The target is HapK, a REDY-like protein from Sphingobium. The site considered here combines a short helical stretch with neighbouring loops, and the binder is an antibody Fv.

Target sequence: MPRYIAVALTNPVEGKEAEFNHWYDTVAIPSYRKIPGLVPLGRFRHHSRGDDSDMPTYWKYASFYEIETDDFDGFVATVKKTLDNIPEYHLSEFLDRKSWFEPVYEALSGDAK

Starting Fv: VH: QVQLQESGPGLVKPSETLSLTCTVSGFSISGYVWHWVRQAPGKGLEWLGVIDDDGDPEYNTPFTSRLTISVDTSKNQFSLKLSSVTAADTAVYYCARFFQMIFDHWGQGTLVTVSS VL: EIVLTQSPDFQSVTPKEKVTITCRASQSGMPFHHWYQQKPDQSPKLLIKYTSYLASGIPSRFSGSGSGTDFTLTINSLEAEDAATYYCQQVDFDISTFGQGTKLEIK

Backbone model:
């Protein structure tokens, strides 16, 4: 079955980082675990050493997801349907929608599972 | 099917306020970001400003004193008001949806003429 | 403020000719750079997204490339229907900037 990695690149609204992380951990991730074919792999914050060697980024946070599907368009529809049927799920006002970017990558090899 | 439709008066007098509404159909305004762009006759595209679904606007620098963008999620609409207009504000006005760092949907555009 | 400068402003072109349009940003910004095609009395039509990816339904004779401050749109074998005005766009979070446009006419 084809495999993909989705990377949700996000920033909190200025001054709302704690609220953003709380929503992500208590509402978003638990809701995403209910989506068939999607496996949350973890959330990460940009690593800064605090010196000139820091590698810049436009996003302070990344959330990784593995997707297994032989019908990607059907999977996208399933995501919407699943989330629409979770009453507690909402997109947080503490997520900066102007910077949100979520690229998806296809596995190059190793689909023996 | 996703559609954006601009509406408002096609003629506005100098020194008055130009007012337009973008009505969104086929999907909810929530979760997306909304832009206004204009194009004077025979000229290029000019970005005016942006608003998210929580009503947090940002304006292109030349327009910060005259431009107000607002959103009404209950009506699935967002709006533009440009005060103190002159003939230089005559243009086709477009609304656009912003998602994933790109304008993925545009309205049909509406011509607004500023004339006495 | 980022200014996008396209070159040329205007070009009269012959069918099957290779056409190159450039877009230069006055300073580096976010890497989100797009190209639009606009025909008279129509809305802009997305042509190239994210520097080099064809938008849905766009013929493969169109291609885009670039990085940093320099971006290029190429039409590898011009067709008559490609006569239009072309705009580059750079997106920097909540700020968007357009180039001044390049008009292509058939000779």
């Amino acid at each position: 079955m084809p495999r993909y990695i989705a990377v949700a690149l996000t920033n909190p609204v200025e001054g709302k980082e704690a609220e953003f992380n709380h929503w992500y951990d208590t509402v978003a991730i638990p809701s995403y675990r209910k989506i068939p074919g999607l496996v949350p792999l973890g959330r990460f914050r940009h690593h800064s050493r605090g010196d000139d060697s820091d590698m810049p980024t436009y996003w302070k946070y990344a959330s990784f997801y593995e997707i297994e599907t032989d019908d990607f368009d059907g999977f996208v529809a399933t995501v919407k349907k699943t989330l629409d049927n979770i009453p507690e799920y909402h997109l947080s006002e503490f997520l900066d929608r102007k910077s949100w970017f979520e690229p998806v990558y296809e596995a190059l090899s190793g689909d023996a599972k | 099917q996703v559609q954006l439709q601009e509406s408002g008066p096609g003629l506005v007098k100098p020194s008055e306020t130009l007012s337009l509404t973008c009505t969104v159909s086929g999907f909810s305004i929530s979760g997306y970001v909304w832009h206004w762009v204009r194009q004077a006759p025979g000229k290029g595209l000019e970005w005016l400003g942006v608003i998210d679904d929580d009503g947090d606007p940002e304006y292109n620098t030349p327009f910060t004193s005259r431009l107000t963008i607002s959103v009404d999620t209950s009506k699935n609409q967002f709006s533009l008001k440009l005060s103190s207009v002159t003939a230089a504000d005559t243009a086709v006005y477009y609304c656009a949806r912003f998602f994933q760092m790109i304008f993925d949907h545009w309205g049909q555009g509406t011509l607004v003429t500023v004339s006495s | 403020e980022i200014v996008l400068t396209q070159s040329p402003d205007f070009q009269s072109v012959t069918p099957k000719e290779k056409v190159t349009i450039t877009c230069r940003a006055s300073q580096s910004g976010m890497p989100f750079h797009h190209w639009y095609q606009q025909k008279p009395d129509q809305s802009p039509k997305l042509l190239i997204k994210y520097t080099s990816y064809l938008a849905s339904g766009i013929p493969s004779r169109f291609s885009g490339s670039g990085s940093g401050t320099d971006f290029t749109l190429t039409i590898n074998s011009l067709e008559a229907e490609d006569a239009a005005t072309y705009y580059c766009q750079q997106v920097d979070f909540d700020i968007s900037t357009f180039g001044q446009g390049t008009k292509l006419e058939i000779k």

Binder residues are marked HC (heavy chain) or LC (light chain), and unmarked residues belong to HapK. Numbering runs sequentially along each chain rather than by an antibody scheme. The site includes helical Arg97, Lys98 and Ser99, and loop residues Tyr58, Trp59, Glu93, Trp100, Phe101 and Glu102.

All structures and binding effects here are computed predictions, not experimental results. Each mutant is compared with the parent, the best design up to that point.

## Mutant 1: HC 99 and 101

In CDR-H3, HC p.Phe99Tyr adds a hydroxyl to a ring lying against Trp100, and HC p.Met101Gln replaces a side chain resting on Ser99. The mutant is expected to be a stronger binder and becomes the parent.

HC Tyr99 still meets Trp100. HC Gln101 touches Phe101 and hydrogen-bonds to the backbone of Lys98, Ser99 and Trp100, while LC Phe93 gains contact with Lys98. An amide can pair with backbone groups as methionine cannot, a plausible explanation, although neither substitution is tested alone.

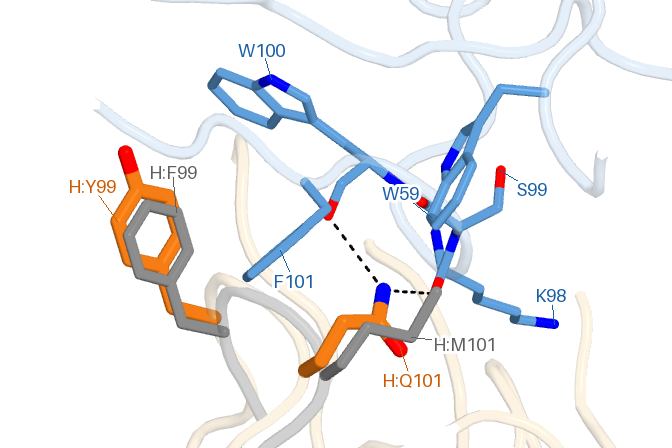
HC p.Met101Gln and HC p.Phe99Tyr near Lys98, Ser99, Trp100 and Phe101, with old side chains gray, new ones orange and target residues blue. Throughout, dashed lines are the polar contacts of just the one model drawn; a bond that most other predictions lack is treated as absent in the text.

## Mutant 2: HC 100 and LC 30

HC p.Gln100Asn shortens a residue that touches Phe101 and hydrogen-bonds to the Glu102 backbone. LC p.Met30Leu alters a CDR-L1 contact with Tyr58 and Trp59. Predicted binding is about the same, so the parent stays.

HC Asn100 keeps both interactions, suggesting that the shorter amide suffices. LC Leu30 reaches only Tyr58, and LC Phe93 leaves Lys98, with no evident net cost.

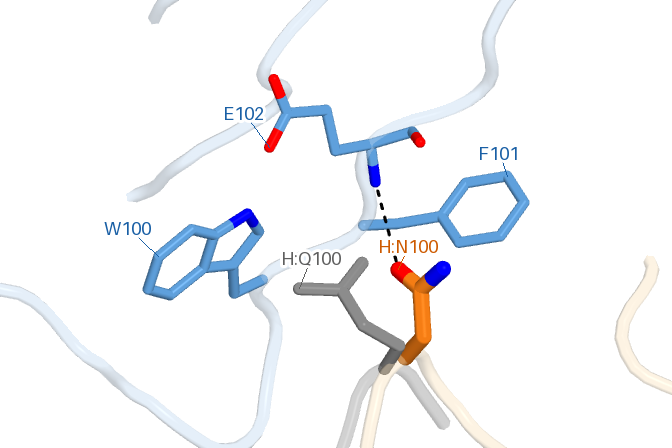
HC p.Gln100Asn beside Trp100, Phe101 and Glu102.

## Mutant 3: LC 32 and 93

LC p.Phe32Met removes a ring set against Trp59 and Phe101. LC p.Phe93Tyr modifies one that contacts Tyr58, Trp59, Lys98 and Ser99. The result is a poorer predicted binder and is set aside.

LC Met32 retains both partners. LC Tyr93 keeps only Ser99 but hydrogen-bonds to Asp96, and LC Asp92 bonds to Tyr58. These polar gains may not repay the lost aromatic packing.

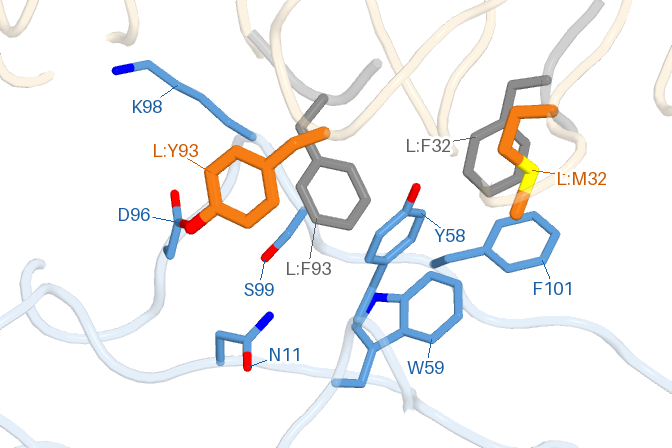
LC p.Phe93Tyr and LC p.Phe32Met among Tyr58, Trp59, Asp96, Ser99 and Phe101.

## Mutant 4: HC 100 and LC 51

HC p.Gln100Asn, at the contact with Phe101 and Glu102, is paired with LC p.Thr51Ala, where threonine has no stable target partner. This mutant is expected to bind much like the parent, which is retained.

HC Asn100 again preserves the packing and backbone bond, and LC Ala51 also lacks a partner, consistent with an unchanged interface.

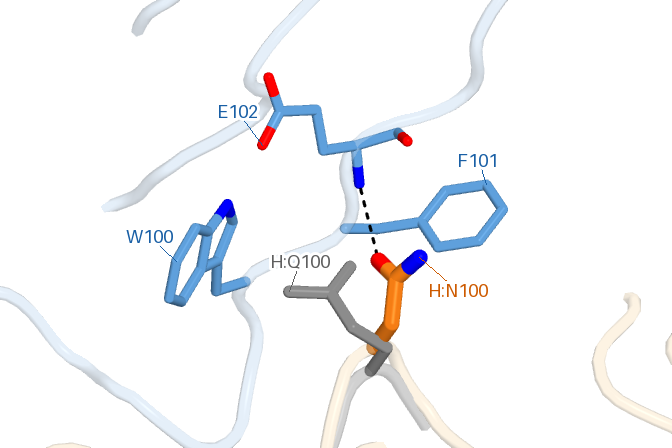
HC p.Gln100Asn with target residues Trp100 to Glu102.

## Mutant 5: HC 32 and LC 32

HC p.Tyr32Val replaces a ring that grazes Arg97, and LC p.Phe32Pro replaces the one against Trp59 and Phe101. A far weaker binder is expected, and neither substitution is kept.

The complex cannot be modelled reliably, so contacts offer no explanation. Proline may distort CDR-L1 besides removing aromatic surface, but the HC change could also contribute.

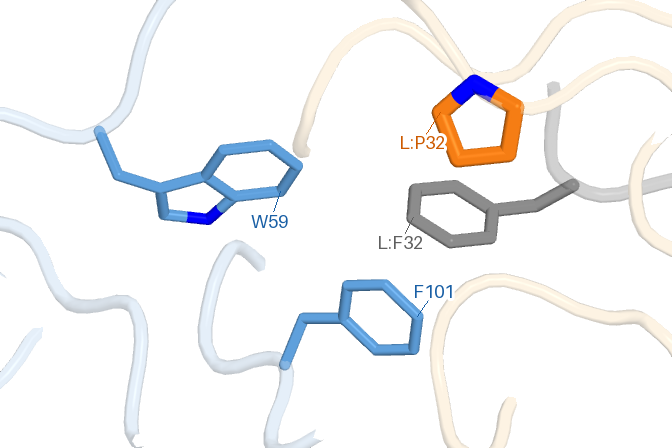
LC p.Phe32Pro with Trp59 and Phe101.

## Mutant 6: HC 100 and LC 30

HC p.Gln100Phe puts a ring at the contact with Phe101 and the Glu102 backbone, while LC p.Met30Val shortens the side chain on Tyr58 and Trp59. This is a poorer predicted binder, so the parent stands.

HC Phe100 lies against Trp100, Phe101 and Glu102 without the hydrogen bond. LC Val30 only brushes Tyr58, although LC Gly29 and LC Pro31 now engage that residue, and LC Phe93 loses Lys98. The added packing seemingly fails to offset these losses.

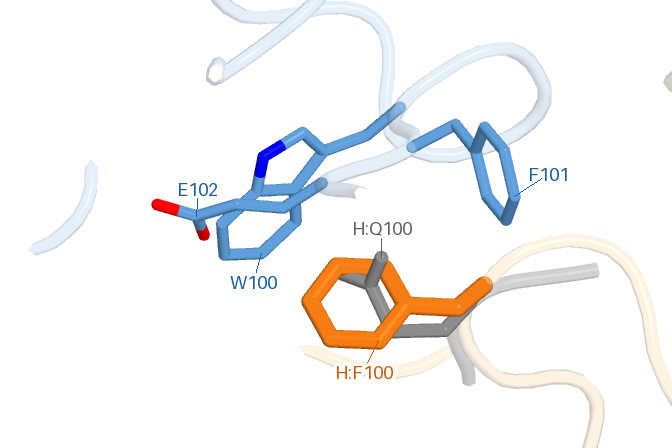
HC p.Gln100Phe beside Trp100, Phe101 and Glu102.

## Mutant 7: HC 99 and LC 30

HC p.Tyr99Trp enlarges the ring on Trp100, and LC p.Met30Ile introduces branching at the contact with Tyr58 and Trp59. Predicted binding hardly moves, and the parent remains.

HC Trp99 still meets Trp100, whereas LC Ile30 has no lasting target contact. The methionine's packing may therefore be dispensable, unless the larger ring compensates.

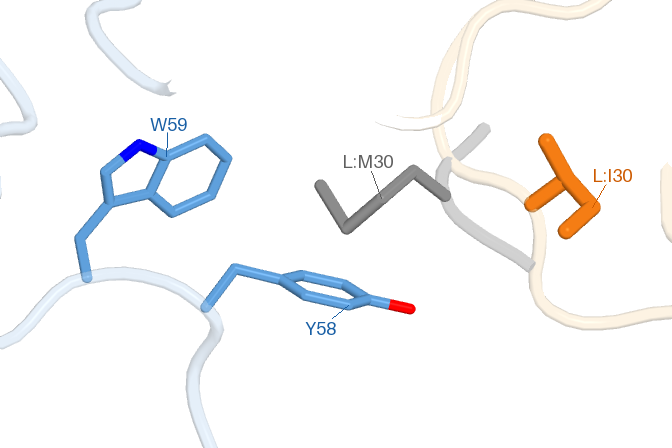
LC p.Met30Ile with Tyr58 and Trp59.

## Mutant 8: HC 54 and 100

HC p.Asp54Thr removes a CDR-H2 carboxylate from a residue that skims Glu93. With it comes HC p.Gln100Asn, at the contact with Phe101 and Glu102. The pair gives a better predicted binder, and both are carried forward.

HC Thr54 settles against Glu93 and Arg97, and HC Asn100 keeps the glutamine's interactions. HC Phe98 and HC Tyr99 lose contact with Lys98 and Trp100, respectively. Since earlier mutants with this asparagine are neutral, threonine is the likelier contributor, perhaps by relieving repulsion from Glu93.

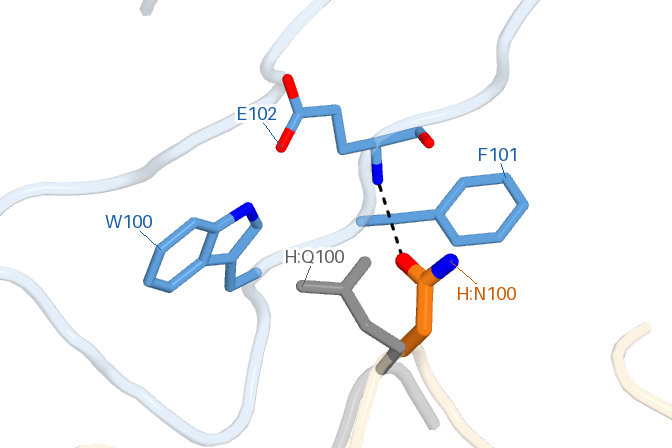
HC p.Gln100Asn alongside Trp100, Phe101 and Glu102.

## Mutant 9: HC 52 and LC 30

HC p.Asp52Val replaces an acid touching Arg97, and LC p.Met30Phe replaces the methionine on Tyr58 and Trp59. Expected to be a weaker binder, this mutant is dropped.

HC Val52 rests on Lys98, and LC Phe30 scarcely reaches Tyr58. Lys98 gains contact with HC Phe98 and a salt bridge to LC Asp94, but loses its salt bridge and backbone hydrogen bond with HC Asp56. Disturbing this charged network is a possible cause.

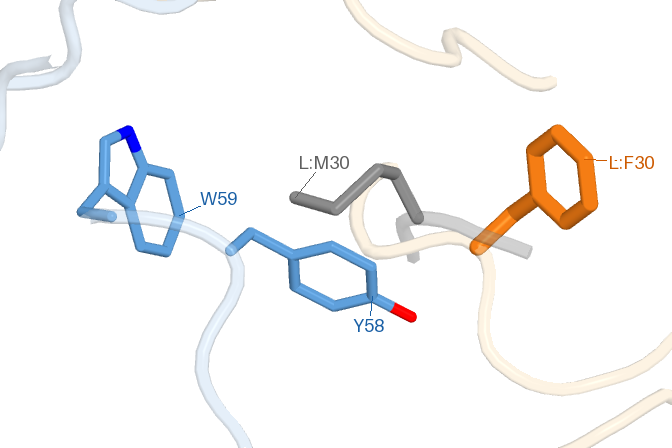
LC p.Met30Phe with Tyr58 and Trp59.

## Mutant 10: HC 103 and LC 95

HC p.Phe103Met and LC p.Ile95Ser change CDR3 residues that have no persistent contact with HapK. The mutant is expected to be a stronger binder and takes over as parent.

Neither new residue holds a target contact, yet HC Asp52 gains a salt bridge to Lys98 and LC Pro31 now meets Tyr58. The effect is presumably indirect, through loop positioning, and cannot be assigned to either substitution.

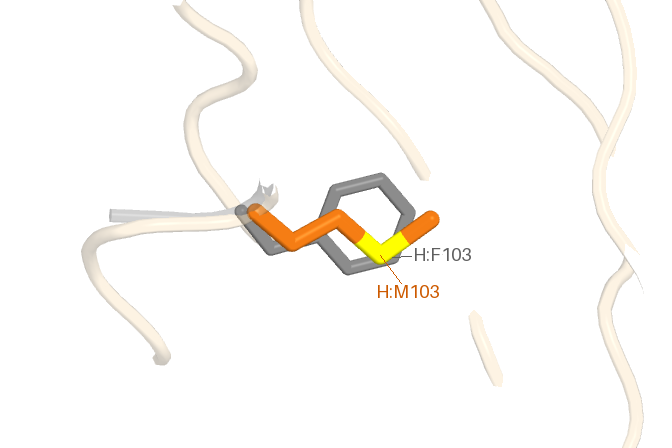
HC p.Phe103Met, with no target residue near enough to draw.

## Mutant 11: LC 31 and 32

LC p.Pro31Asn and LC p.Phe32Ser place polar residues where proline meets Tyr58 and phenylalanine meets Trp59 and Phe101. The outcome is a far poorer predicted binder, which is discarded.

No dependable binding geometry emerges. One inference is that small polar side chains cover this aromatic patch badly, and losing proline may also loosen the loop.

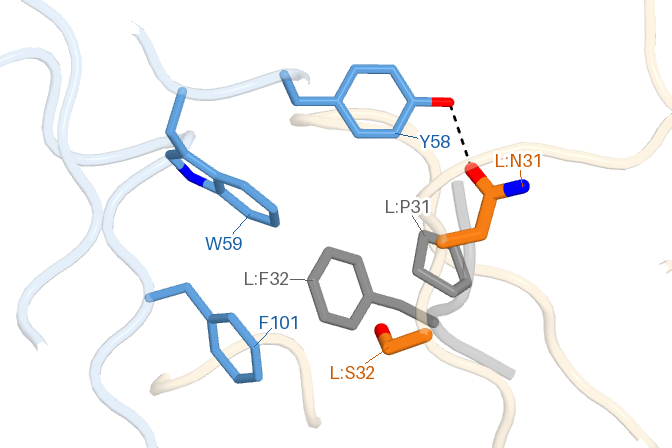
LC p.Phe32Ser and LC p.Pro31Asn with Tyr58, Trp59 and Phe101.

## Mutant 12: HC 52 and LC 32

HC p.Asp52Asn neutralizes the acid that touches Arg97 and pairs with Lys98. LC p.Phe32Met replaces the ring on Trp59 and Phe101. Together they are expected to make a much weaker binder, leaving the parent in place.

HC Asn52 keeps Arg97 but has no salt bridge, while LC Met32 keeps both neighbours. HC Val50 also loses Lys98, HC Thr54 loses Glu93 and LC Pro31 loses Tyr58. The missing charge and the missing ring may both matter.

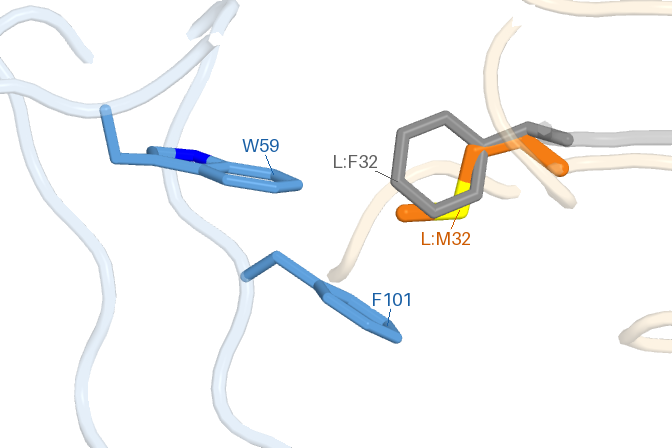
LC p.Phe32Met beside Trp59 and Phe101.

## Mutant 13: HC 56 and LC 32

HC p.Asp56Thr changes a residue holding Lys98 by a salt bridge and a backbone hydrogen bond. LC p.Phe32Leu makes the contact with Trp59 and Phe101 aliphatic. This mutant is a poorer predicted binder and is not kept.

HC Thr56 preserves only the backbone bond, LC Leu32 reaches only Phe101, and LC Pro31 leaves Tyr58. Charge pairing and aromatic coverage again decline together, and either could be responsible.

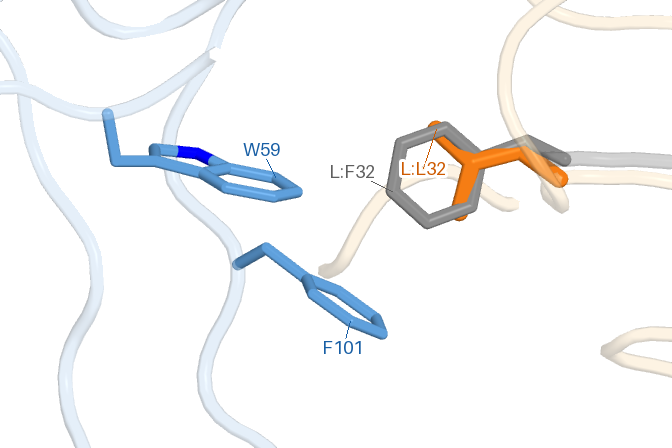
LC p.Phe32Leu with Trp59 and Phe101.

## Mutant 14: HC 100 and LC 30

HC p.Asn100Ile replaces the residue touching Phe101 and bonding to the Glu102 backbone, and LC p.Met30Ile alters the contact with Tyr58 and Trp59. A far weaker binder is expected, so the parent is unchanged.

HC Ile100 retains Phe101 but loses the bond, and LC Ile30 meets only Tyr58. HC Asp53 gains packing against Arg97, and HC Gln101 a bond to the Ser99 backbone. Because LC Ile30 is tolerated in mutant 7, the lost amide is the likelier cause.

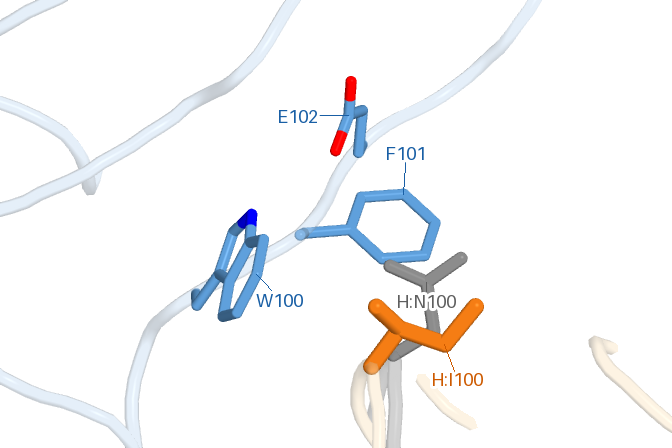
HC p.Asn100Ile beside Trp100, Phe101 and Glu102.

## Mutant 15: LC 50 and 53

In CDR-L2, LC p.Tyr50His shrinks a ring on Phe101, and LC p.Tyr53Thr changes a residue with no regular target partner. The mutant is a comparable predicted binder and does not replace the parent.

LC His50 still contacts Phe101 and LC Thr53 remains unengaged, suggesting that a smaller ring is adequate here.

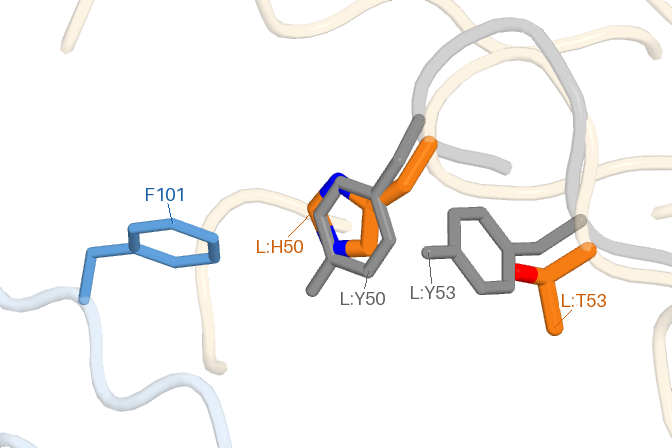
LC p.Tyr50His and LC p.Tyr53Thr with Phe101.

## The resulting design

The best design overall is mutant 10, carrying HC p.Asp54Thr, HC p.Phe99Tyr, HC p.Gln100Asn, HC p.Met101Gln, HC p.Phe103Met and LC p.Ile95Ser. It is a far better predicted binder than the starting Fv, although its interface is modelled with only moderate confidence.

Final Fv: VH: QVQLQESGPGLVKPSETLSLTCTVSGFSISGYVWHWVRQAPGKGLEWLGVIDDTGDPEYNTPFTSRLTISVDTSKNQFSLKLSSVTAADTAVYYCARFYNQIMDHWGQGTLVTVSS VL: EIVLTQSPDFQSVTPKEKVTITCRASQSGMPFHHWYQQKPDQSPKLLIKYTSYLASGIPSRFSGSGSGTDFTLTINSLEAEDAATYYCQQVDFDSSTFGQGTKLEIK

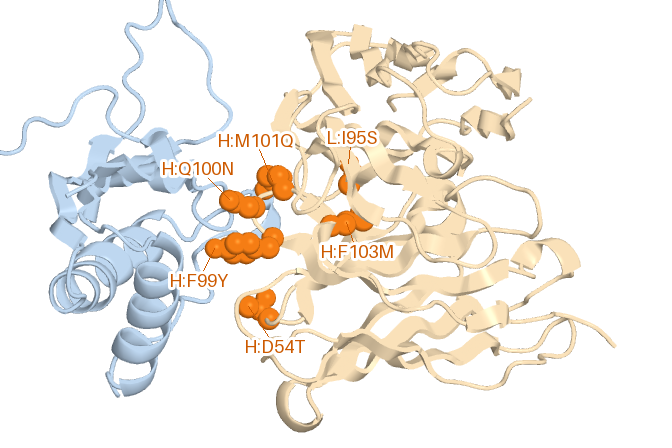
The whole final complex, with HapK pale blue, the Fv pale orange and side chains that differ from the start as orange spheres.

## What HapK asks of a binder

Substitutions come in pairs throughout, so preferences at single positions are inferences. Around Arg97 and Lys98, the predictions favor acids: HC Asp52 and HC Asp56 pair with the lysine, and HC Asp53, never varied, pairs with the arginine. Beside acidic Glu93, they favor neutral HC Thr54.

Along the target backbone from Lys98 to Glu102, they favor amides, with glutamine at HC 101 and asparagine or glutamine at HC 100. Over Tyr58, Trp59 and Phe101, they favor the rings of LC Phe32 and LC Phe93, supported by LC Pro31. HC Met103 and LC Ser95 appear to help indirectly as a pair, while HC 99 and LC 50 accept other rings.

The predictions argue against removing the acids facing Lys98, placing a hydrophobic residue at HC 100, or giving up the aromatic ring at LC 32.